# Fitting an antibody to a BolA family protein

A lone tyrosine sits on a helix of this target, a BolA family transcriptional regulator from Pseudomonadota. Beside it, alanines and an isoleucine lead toward an aspartate and a histidine-bearing loop.

Target sequence: MTEQELINLLRASFPDAEISVSLDGSHVEITVVTPEFEGLRPVARQQRVYAPLAALIADGTLHAVNITAQTP

Starting antibody Fv: VH: EVQLVQSGAEVKKPGSSVKVSCKASGGDFLLSGFSWVRQAPGQGLEWMGAIIIIVDYPNYAQKFQGRVTITADESTSTAYMELSSLRSEDTAVYYCARSAQVSPGMDYWGQGTLVTVSS VL: NFMLTQPHSVSESPGKTVTISCTRSSGSISSNYVQWYQQRPGSAPTTVIYENSKRFSGVPDRFSGSIDSSSNSASLTISGLKTEDEADYYCQSVDRSTASDIFGGGTKLTVL

The two are predicted to dock like this:
Amino acid sequence: MTEQELINLLRASFPDAEISVSLDGSHVEITVVTPEFEGLRPVARQQRVYAPLAALIADGTLHAVNITAQTP
Amino acid sequence: EVQLVQSGAEVKKPGSSVKVSCKASGGDFLLSGFSWVRQAPGQGLEWMGAIIIIVDYPNYAQKFQGRVTITADESTSTAYMELSSLRSEDTAVYYCARSAQVSPGMDYWGQGTLVTVSS
Amino acid sequence: NFMLTQPHSVSESPGKTVTISCTRSSGSISSNYVQWYQQRPGSAPTTVIYENSKRFSGVPDRFSGSIDSSSNSASLTISGLKTEDEADYYCQSVDRSTASDIFGGGTKLTVL
């Protein structure tokens, strides 16, 4: 799994979001910035970003996921 | 410190079901994964399935697909494993184990729950 | 699913070094991280090594883990063996194709 492949996956789920991904060996860091998060509590934002990743986490492709979910 | 405390031992008849609980304290329950691993007497560890709590995403070993259901209750920080259509070969110690930040592997283990299936 | 094959048993004297192998049957050992668990008689497993070579909190530095792509295997090495190290040891990795955790068959370590 490359950073670009992960960005593409997230962009399919968040077509208009600002997305950045950093893979550092055993860790992945994800930032998603979108107005969609307005009115969502922090947990709901985390859940929304995790949702498209669930299968990749389950199969071990992604691990140690750290998510920053912000409004513009 | 994370602790996993499992429900007590059970004696079951063939054909019945068992539901084992695993209550977690410490750590971040929502950002955890929980696996269920069993060990028959004198045998090795056998993975049954897991759940990713934050997305309520269970997945099961193919051997147990259709007989096992893994769930969680966020309000009580408790994971559950239910195994149906029990047979004598299902006699084992059943362990829950946690992974932090939905990472691969298991960091903390419960004490185990003995399930005995006999007529 | 791939298999992880471990020796059934190993033994060695206190103070010596032992290595427990864990060989993956198909696909690369480096495709997914390898963990190692210790299980003393009558007890639940505890985590010793995660992510191939990282020691879990409280594990002595005489425990080390490694992988070797040429033999397609992982190894747990215990130096300065103590009688308290006598236990069953299991390796584990994920089969990505089935999203399943795969355990090795386990190795009984005897310290004589």
């Amino acid at each position: 799994m490359t950073e670009q492949e992960l960005i593409n996956l997230l962009r399919a789920s968040f077509p208009d979001a600002e997305i950045s991904v950093s893979l550092d060996g055993s860790h992945v860091e994800i930032t998603v910035v979108t107005p969609e998060f307005e009115g969502l509590r922090p947990v709901a934002r985390q859940q929304r970003v995790y949702a498209p990743l669930a299968a990749l986490i389950a199969d071990g492709t992604l691990h140690a996921v750290n998510i920053t979910a912000q409004t513009p | 410190e994370v602790q996993l405390v499992q429900s007590g031992a059970e004696v079951k008849k063939p054909g019945s079901s068992v539901k084992v609980s695993c209550k977690a304290s410490g750590g971040d329950f929502l950002l955890s994964g929980f696996s269920w691993v069993r060990q028959a007497p004198g045998q090795g560890l056998e993975w049954m399935g897991a759940i990713i709590i934050i997305v309520d995403y269970p997945n099961y070993a193919q051997k147990f697909q259709g007989r096992v259901t893994i769930t969680a209750d966020e309000s009580t920080s408790t994971a559950y494993m239910e195994l149906s259509s029990l047979r004598s070969e299902d006699t084992a110690v059943y362990y829950c184990a946690r992974s932090a930040q939905v990472s691969p592997g298991m960091d903390y283990w419960g004490q185990g729950t003995l399930v005995t299936v006999s007529s | 699913n791939f298999m992880l094959t471990q020796p059934h048993s190993v033994s060695e004297s206190p103070g010596k070094t032992v290595t427990i192998s864990c060989t993956r049957s198909s696909g690369s050992i480096s495709s997914n991280y390898v963990q190692w668990y210790q299980q003393r008689p009558g007890s639940a497993p505890t985590t010793v090594i995660y992510e191939n070579s990282k020691r879990f909190s409280g594990v002595p530095d005489r425990f080390s883990g490694s992988i070797d792509s040429s033999s397609n295997s992982a190894s747990l090495t215990i130096s300065g063996l103590k009688t308290e190290d006598e236990a069953d040891y299991y390796c584990q990795s994920v089969d990505r194709s089935t999203a399943s955790d795969i355990f090795g068959g386990g190795t009984k370590l005897t310290v004589l």

All structures and binding outcomes here were computed, and none was measured. H: and L: mark the antibody's heavy and light chains, each numbered sequentially, and unprefixed residues belong to the target.

Initially, the heavy chain covered the helical surface from V43 to A58 and reached H63, while the light chain met S26, D59, T61 and H63. Each step modified the current lead, and its substitutions were kept only if the prediction improved.

## Step 1: H:N59→L + L:R96→G + L:A99→G

H:N59 grazed A58. In CDR-L3, L:R96 and L:A99 lay against D59, and the arginine hydrogen-bonded to T61. What these substitutions did to predicted binding was weaken it greatly. No reliable pose emerged. The glycines may have removed packing and loosened the loop.

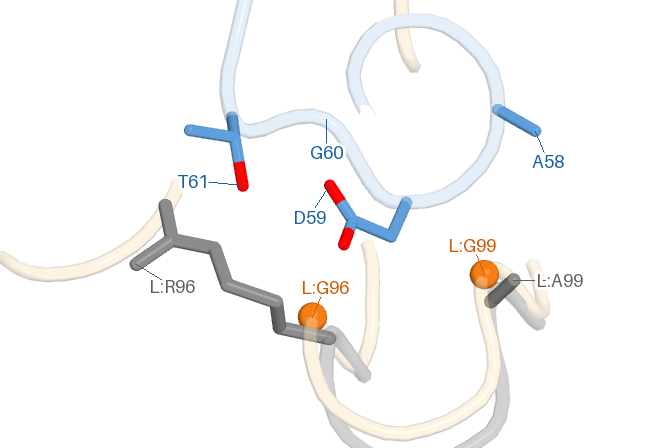
L:R96→G + L:A99→G overlaid on the earlier pose near D59 and T61, with old side chains gray, new ones orange and target residues blue. Dashes in these pictures mark polar contacts in a single prediction; the text counts only contacts that most of the models share.

## Step 2: H:I52→L + H:D107→G + L:R96→S

H:I52 in CDR-H2 touched I57 and A58, H:D107 had no steady partner, and L:R96 met D59 and T61. For this variant, modelled binding strength shrank. Leucine contacted A54 and I57, while serine hydrogen-bonded to the D59 backbone, perhaps a poor exchange for arginine's reach.

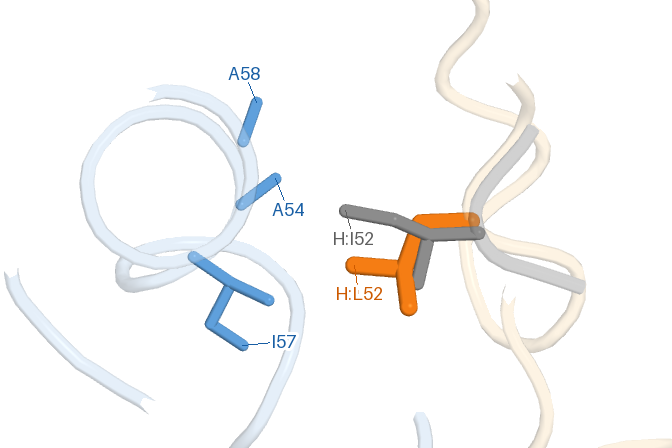
H:I52→L beside A54, I57 and A58.

## Step 3: H:S103→D + L:R96→S

H:S103 in CDR-H3 brushed H63 and A64, while L:R96 spanned D59 and T61. The pair rendered the antibody a far less potent binder in prediction, with no dependable pose. Adding an acid and removing a base may have been unfavorable near D59.

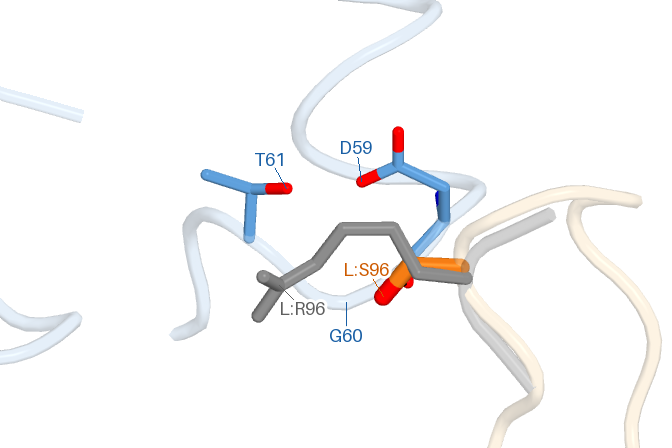
L:R96→S beside D59, G60 and T61.

## Step 4: H:S103→N + H:G105→D + L:V94→I

H:S103 skimmed H63 and A64, H:G105 lacked steady contact, and L:V94 just reached A58 through G60. Swapping in these residues left a stronger predicted binder, which became the current lead.

The larger isoleucine rested against D59, though neither new heavy-chain residue held a steady contact. Elsewhere, H:V102 left I57, L:N32 hydrogen-bonded to the D59 backbone, and L:E51 bonded to H27 and H63. The gain may reflect a better-seated light chain.

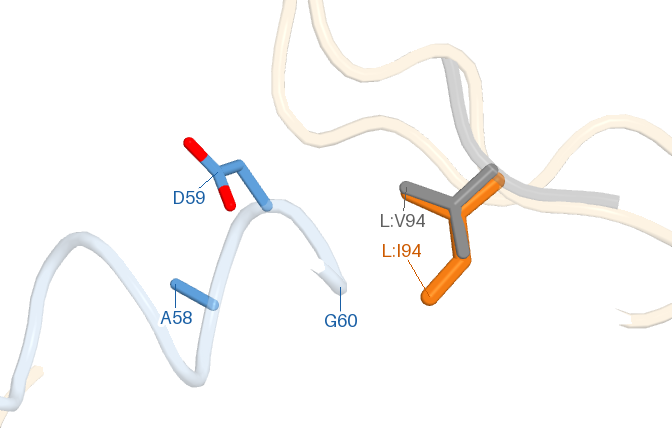
L:V94→I beside A58, D59 and G60.

## Step 5: H:I52→L + H:P104→Y

H:I52 lay against I57 and A58, and H:P104 against H63 and A64. The effect on computed binding was to strengthen it, and both substitutions were carried forward.

Leucine kept I57 while tyrosine took over A58. H:N103 now hydrogen-bonded to the H63 backbone, H:D105 leaned on H63, and L:A99 reached A58. Replacing the rigid proline plausibly let CDR-H3 rearrange while a broad ring covered the small alanine. Leucine's share was unclear, as it also appeared in step 2.

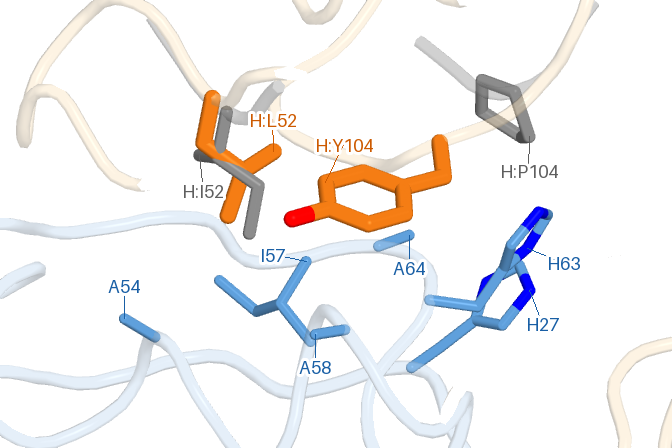
H:I52→L + H:P104→Y near I57, A58 and H63.

## Step 6: H:Q101→R + H:N103→S

H:Q101 touched A64, and H:N103 bonded to the H63 backbone. Predicted binding strength fell for this variant. Arginine found a hydrogen bond to N66, while serine touched H63 without the backbone bond, suggesting that the new bond could not replace the old.

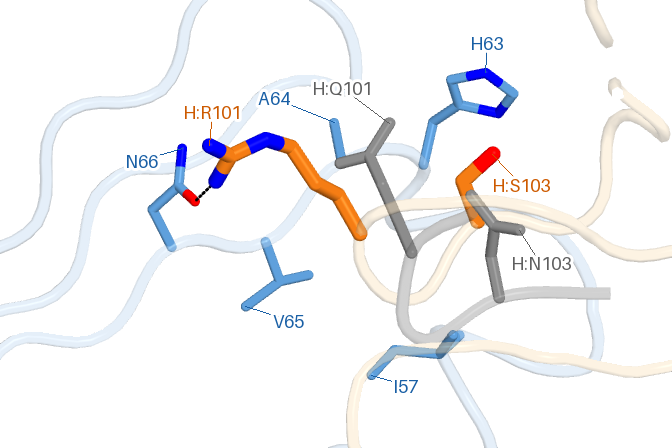
H:Q101→R + H:N103→S near H63, A64 and N66.

## Step 7: H:L31→H + L:N32→Y

H:L31 in CDR-H1 grazed Y50, and L:N32 in CDR-L1 bonded to the D59 backbone. These substitutions rendered the modelled binder less potent. Histidine met Y50 and hydrogen-bonded to Q46, while tyrosine lay on G60. Losing the D59 bond may have outweighed those additions.

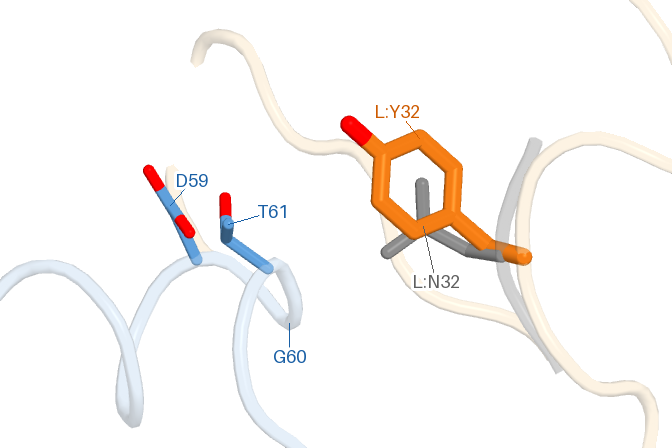
L:N32→Y beside D59, G60 and T61.

## Step 8: H:L31→M + L:D101→Q

H:L31 still only brushed Y50, and L:D101 had no steady target contact. Swapping in this pair gave a stronger predicted binder, the new current lead. Methionine settled against Y50, as suits a flexible, sulfur-bearing side chain beside an aromatic ring. Glutamine found no partner, although removing a negative charge may also have helped.

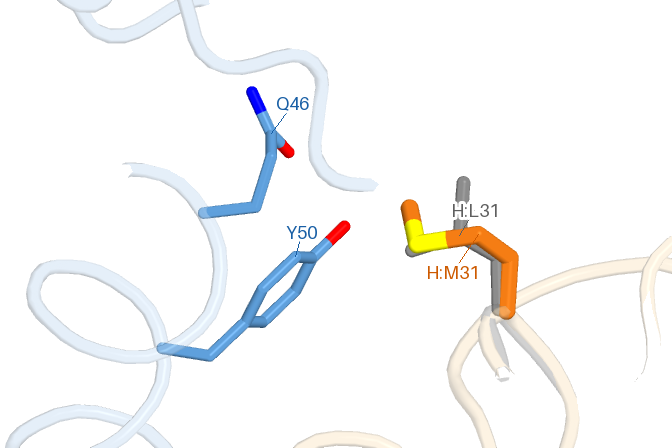
H:L31→M beside Q46 and Y50.

## Step 9: H:Y104→K + L:R96→H + L:A99→K

H:Y104 covered A58, L:R96 touched D59, and L:A99 met both. What this set did to expected binding was weaken it sharply. L:H96 hydrogen-bonded to D59 and T61, L:K99 added A55, and H:K104 moved to I57 and H63. However, H:N103 and H:D105 lost their bonds to H63, which probably mattered more.

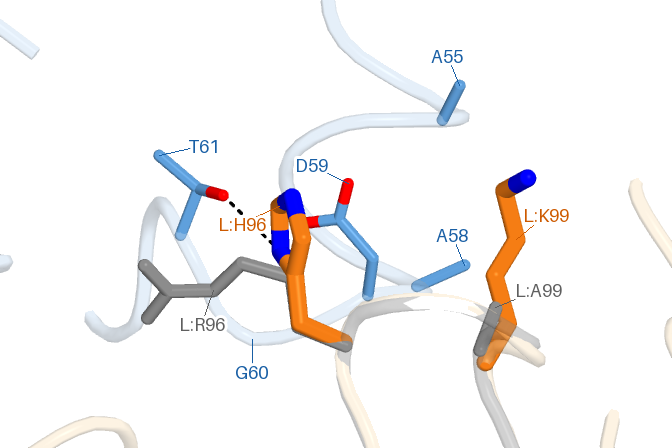
L:R96→H + L:A99→K near A55, D59 and T61.

## Step 10: H:L52→N + H:Q101→L

H:L52 rested on I57, while H:Q101 lightly touched H63 and A64. Computed binding strength shrank greatly, and the variant could not be placed reliably. Polar asparagine was probably a poor partner for the nonpolar I57, though the other substitution may share the blame.

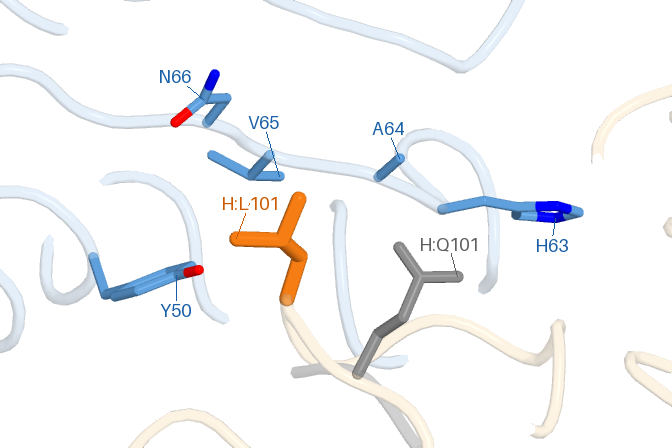
H:Q101→L near Y50, H63 and A64.

## Step 11: H:V55→M + H:N103→M

H:V55 contacted Y50 and A51, and H:N103 held the H63 backbone. The methionines rendered predicted binding far weaker. H:M55 added Q47, while H:M103 took A58 and H:Y104 shifted to G60. H:V102 also left Y50. Methionine lacks asparagine's amide, so CDR-H3 may have lost a polar anchor.

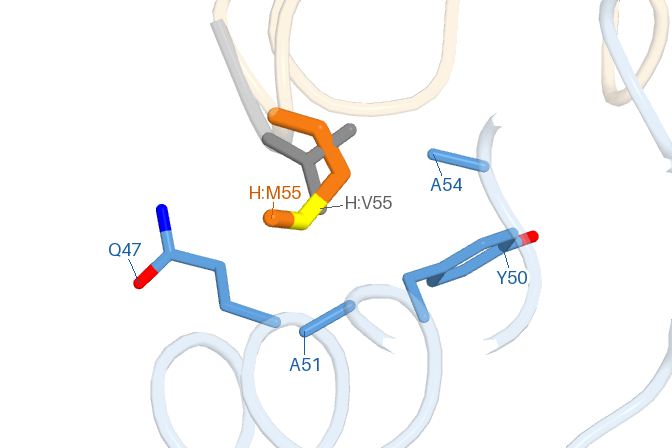
H:V55→M beside Q47, Y50 and A51.

## Step 12: H:Y104→T + L:R96→N

H:Y104 sat against A58 and L:R96 against D59. Swapping in the shorter residues left a much weaker binder in the model. Threonine scarcely reached I57 and A58, asparagine bonded to the D59 backbone, and L:A99 lost A58. Both positions seemed to need more bulk.

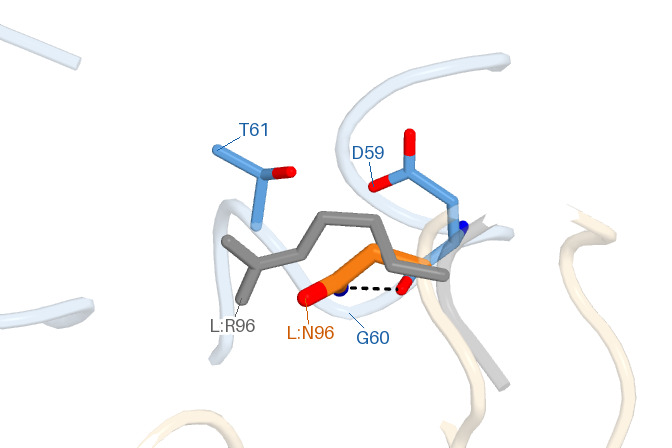
L:R96→N beside D59, G60 and T61.

## Step 13: H:Y104→H + L:I94→W

H:Y104 covered A58, and L:I94 touched D59. The effect on predicted binding was a large loss, without a trustworthy pose. Tryptophan may have crowded D59, or histidine may have covered A58 poorly.

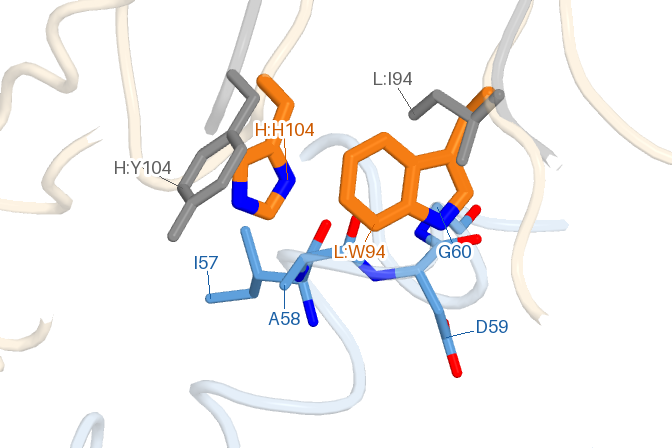
H:Y104→H + L:I94→W overlaid on the earlier pose near A58 and D59.

## Step 14: H:I54→E + L:Y33→S

H:I54 nestled among Q46, Q47 and Y50, its backbone hydrogen-bonded to Q47, while L:Y33 leaned on H63. Modelled binding strength dropped steeply, and no clear pose remained. Placing a charge in isoleucine's niche was probably costly.

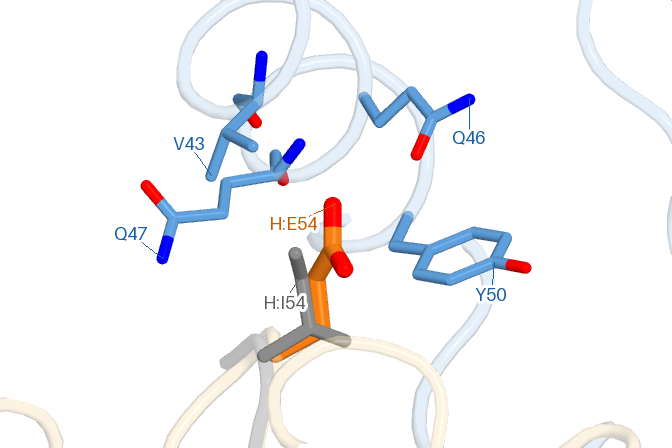
H:I54→E beside Q46, Q47 and Y50.

## Step 15: H:I54→Y + H:Q101→S + L:R96→L

H:I54 met Q46, Q47 and Y50, H:Q101 skimmed H63 and A64, and L:R96 touched D59. This set rendered the antibody far less potent at binding in prediction, with its placement uncertain. Tyrosine may have been too bulky, and leucine offered D59 no complementary charge.

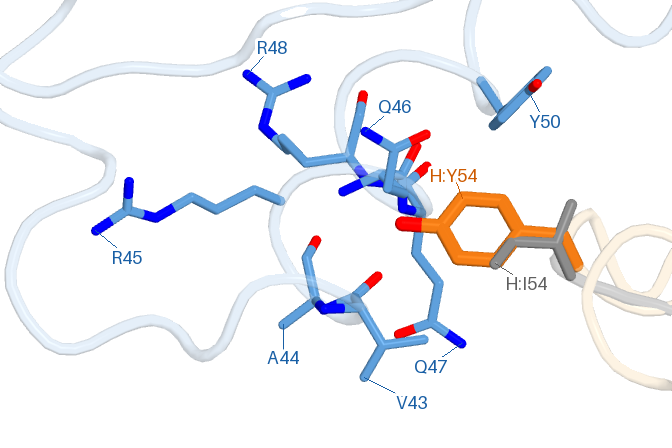
H:I54→Y overlaid on the earlier pose near Q46, Q47 and Y50.

## Step 16: L:Y33→H + L:E51→S

Both original residues contacted H63, and L:E51 in CDR-L2 hydrogen-bonded to H27 and H63. Swapping in the pair left a roughly equal predicted binder, so the current lead stayed. Histidine only grazed S26 and serine had no steady contact, suggesting that the lost interactions brought little net benefit.

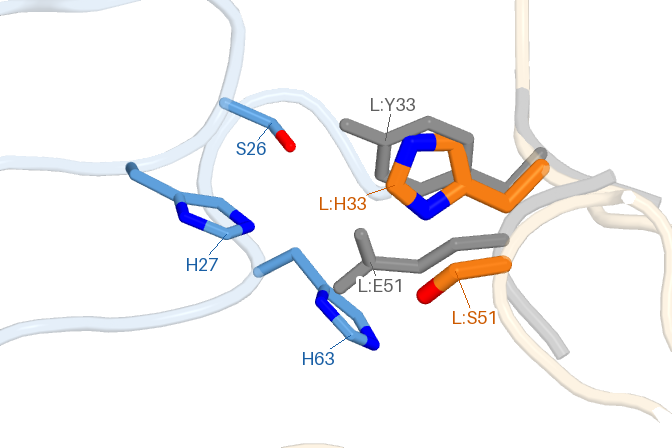
L:Y33→H + L:E51→S near S26, H27 and H63.

## Step 17: H:I54→V + H:V102→W

H:I54 touched Q46, Q47 and Y50, and H:V102 also met Y50. What the pair did to computed binding was weaken it severely. Valine lost Q46 but kept the other contacts, and tryptophan remained on Y50. Such modest contact changes did not explain so large a loss.

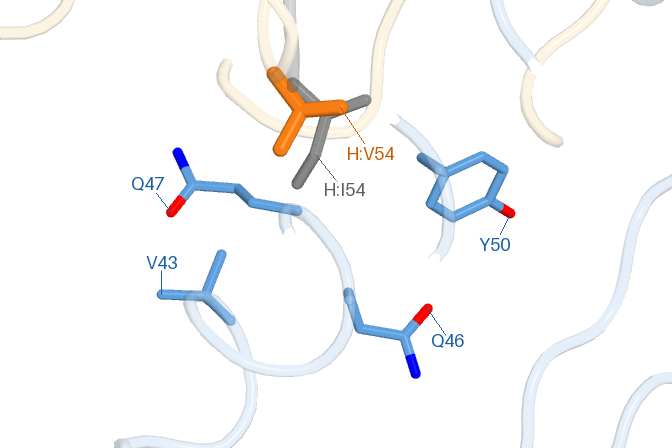
H:I54→V beside Q46, Q47 and Y50.

## What the target wants

The best design came from step 8 and was predicted to bind far better than the start, with a confidently modelled interface. It carried H:L31→M + H:I52→L + H:S103→N + H:P104→Y + H:G105→D + L:V94→I + L:D101→Q.

Final sequences: VH: EVQLVQSGAEVKKPGSSVKVSCKASGGDFLMSGFSWVRQAPGQGLEWMGAILIIVDYPNYAQKFQGRVTITADESTSTAYMELSSLRSEDTAVYYCARSAQVNYDMDYWGQGTLVTVSS VL: NFMLTQPHSVSESPGKTVTISCTRSSGSISSNYVQWYQQRPGSAPTTVIYENSKRFSGVPDRFSGSIDSSSNSASLTISGLKTEDEADYYCQSIDRSTASQIFGGGTKLTVL

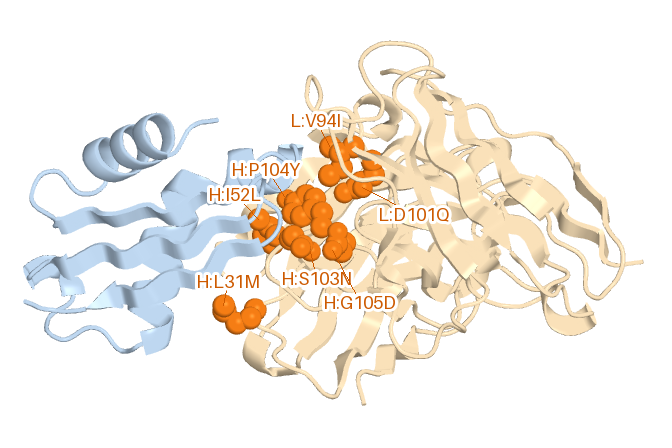
The final complex, with the target pale blue, the binder pale orange and side chains that differ from the start as orange spheres.

No substitution was tested alone, so these preferences are inferences. Along the helical surface, the predictions favor medium-sized nonpolar side chains: H:M31, H:I54, H:V55 and H:V102 around Y50, and H:L52 on I57. They also favor the broad ring of H:Y104 over A58.

At the polar end, they favor hydrogen-bonding H:N103 and H:D105 at H63, and the amide of L:N32 at the D59 backbone, flanked by nonpolar L:I94 and long, basic L:R96. L:Y33 and L:E51 appeared more replaceable.

The predictions argue against charge or aromatic bulk at H:I54, a polar residue facing I57, and replacing H:Y104 or L:R96. Variants that gained contacts while giving up a backbone hydrogen bond at H63 or D59 also fared worse.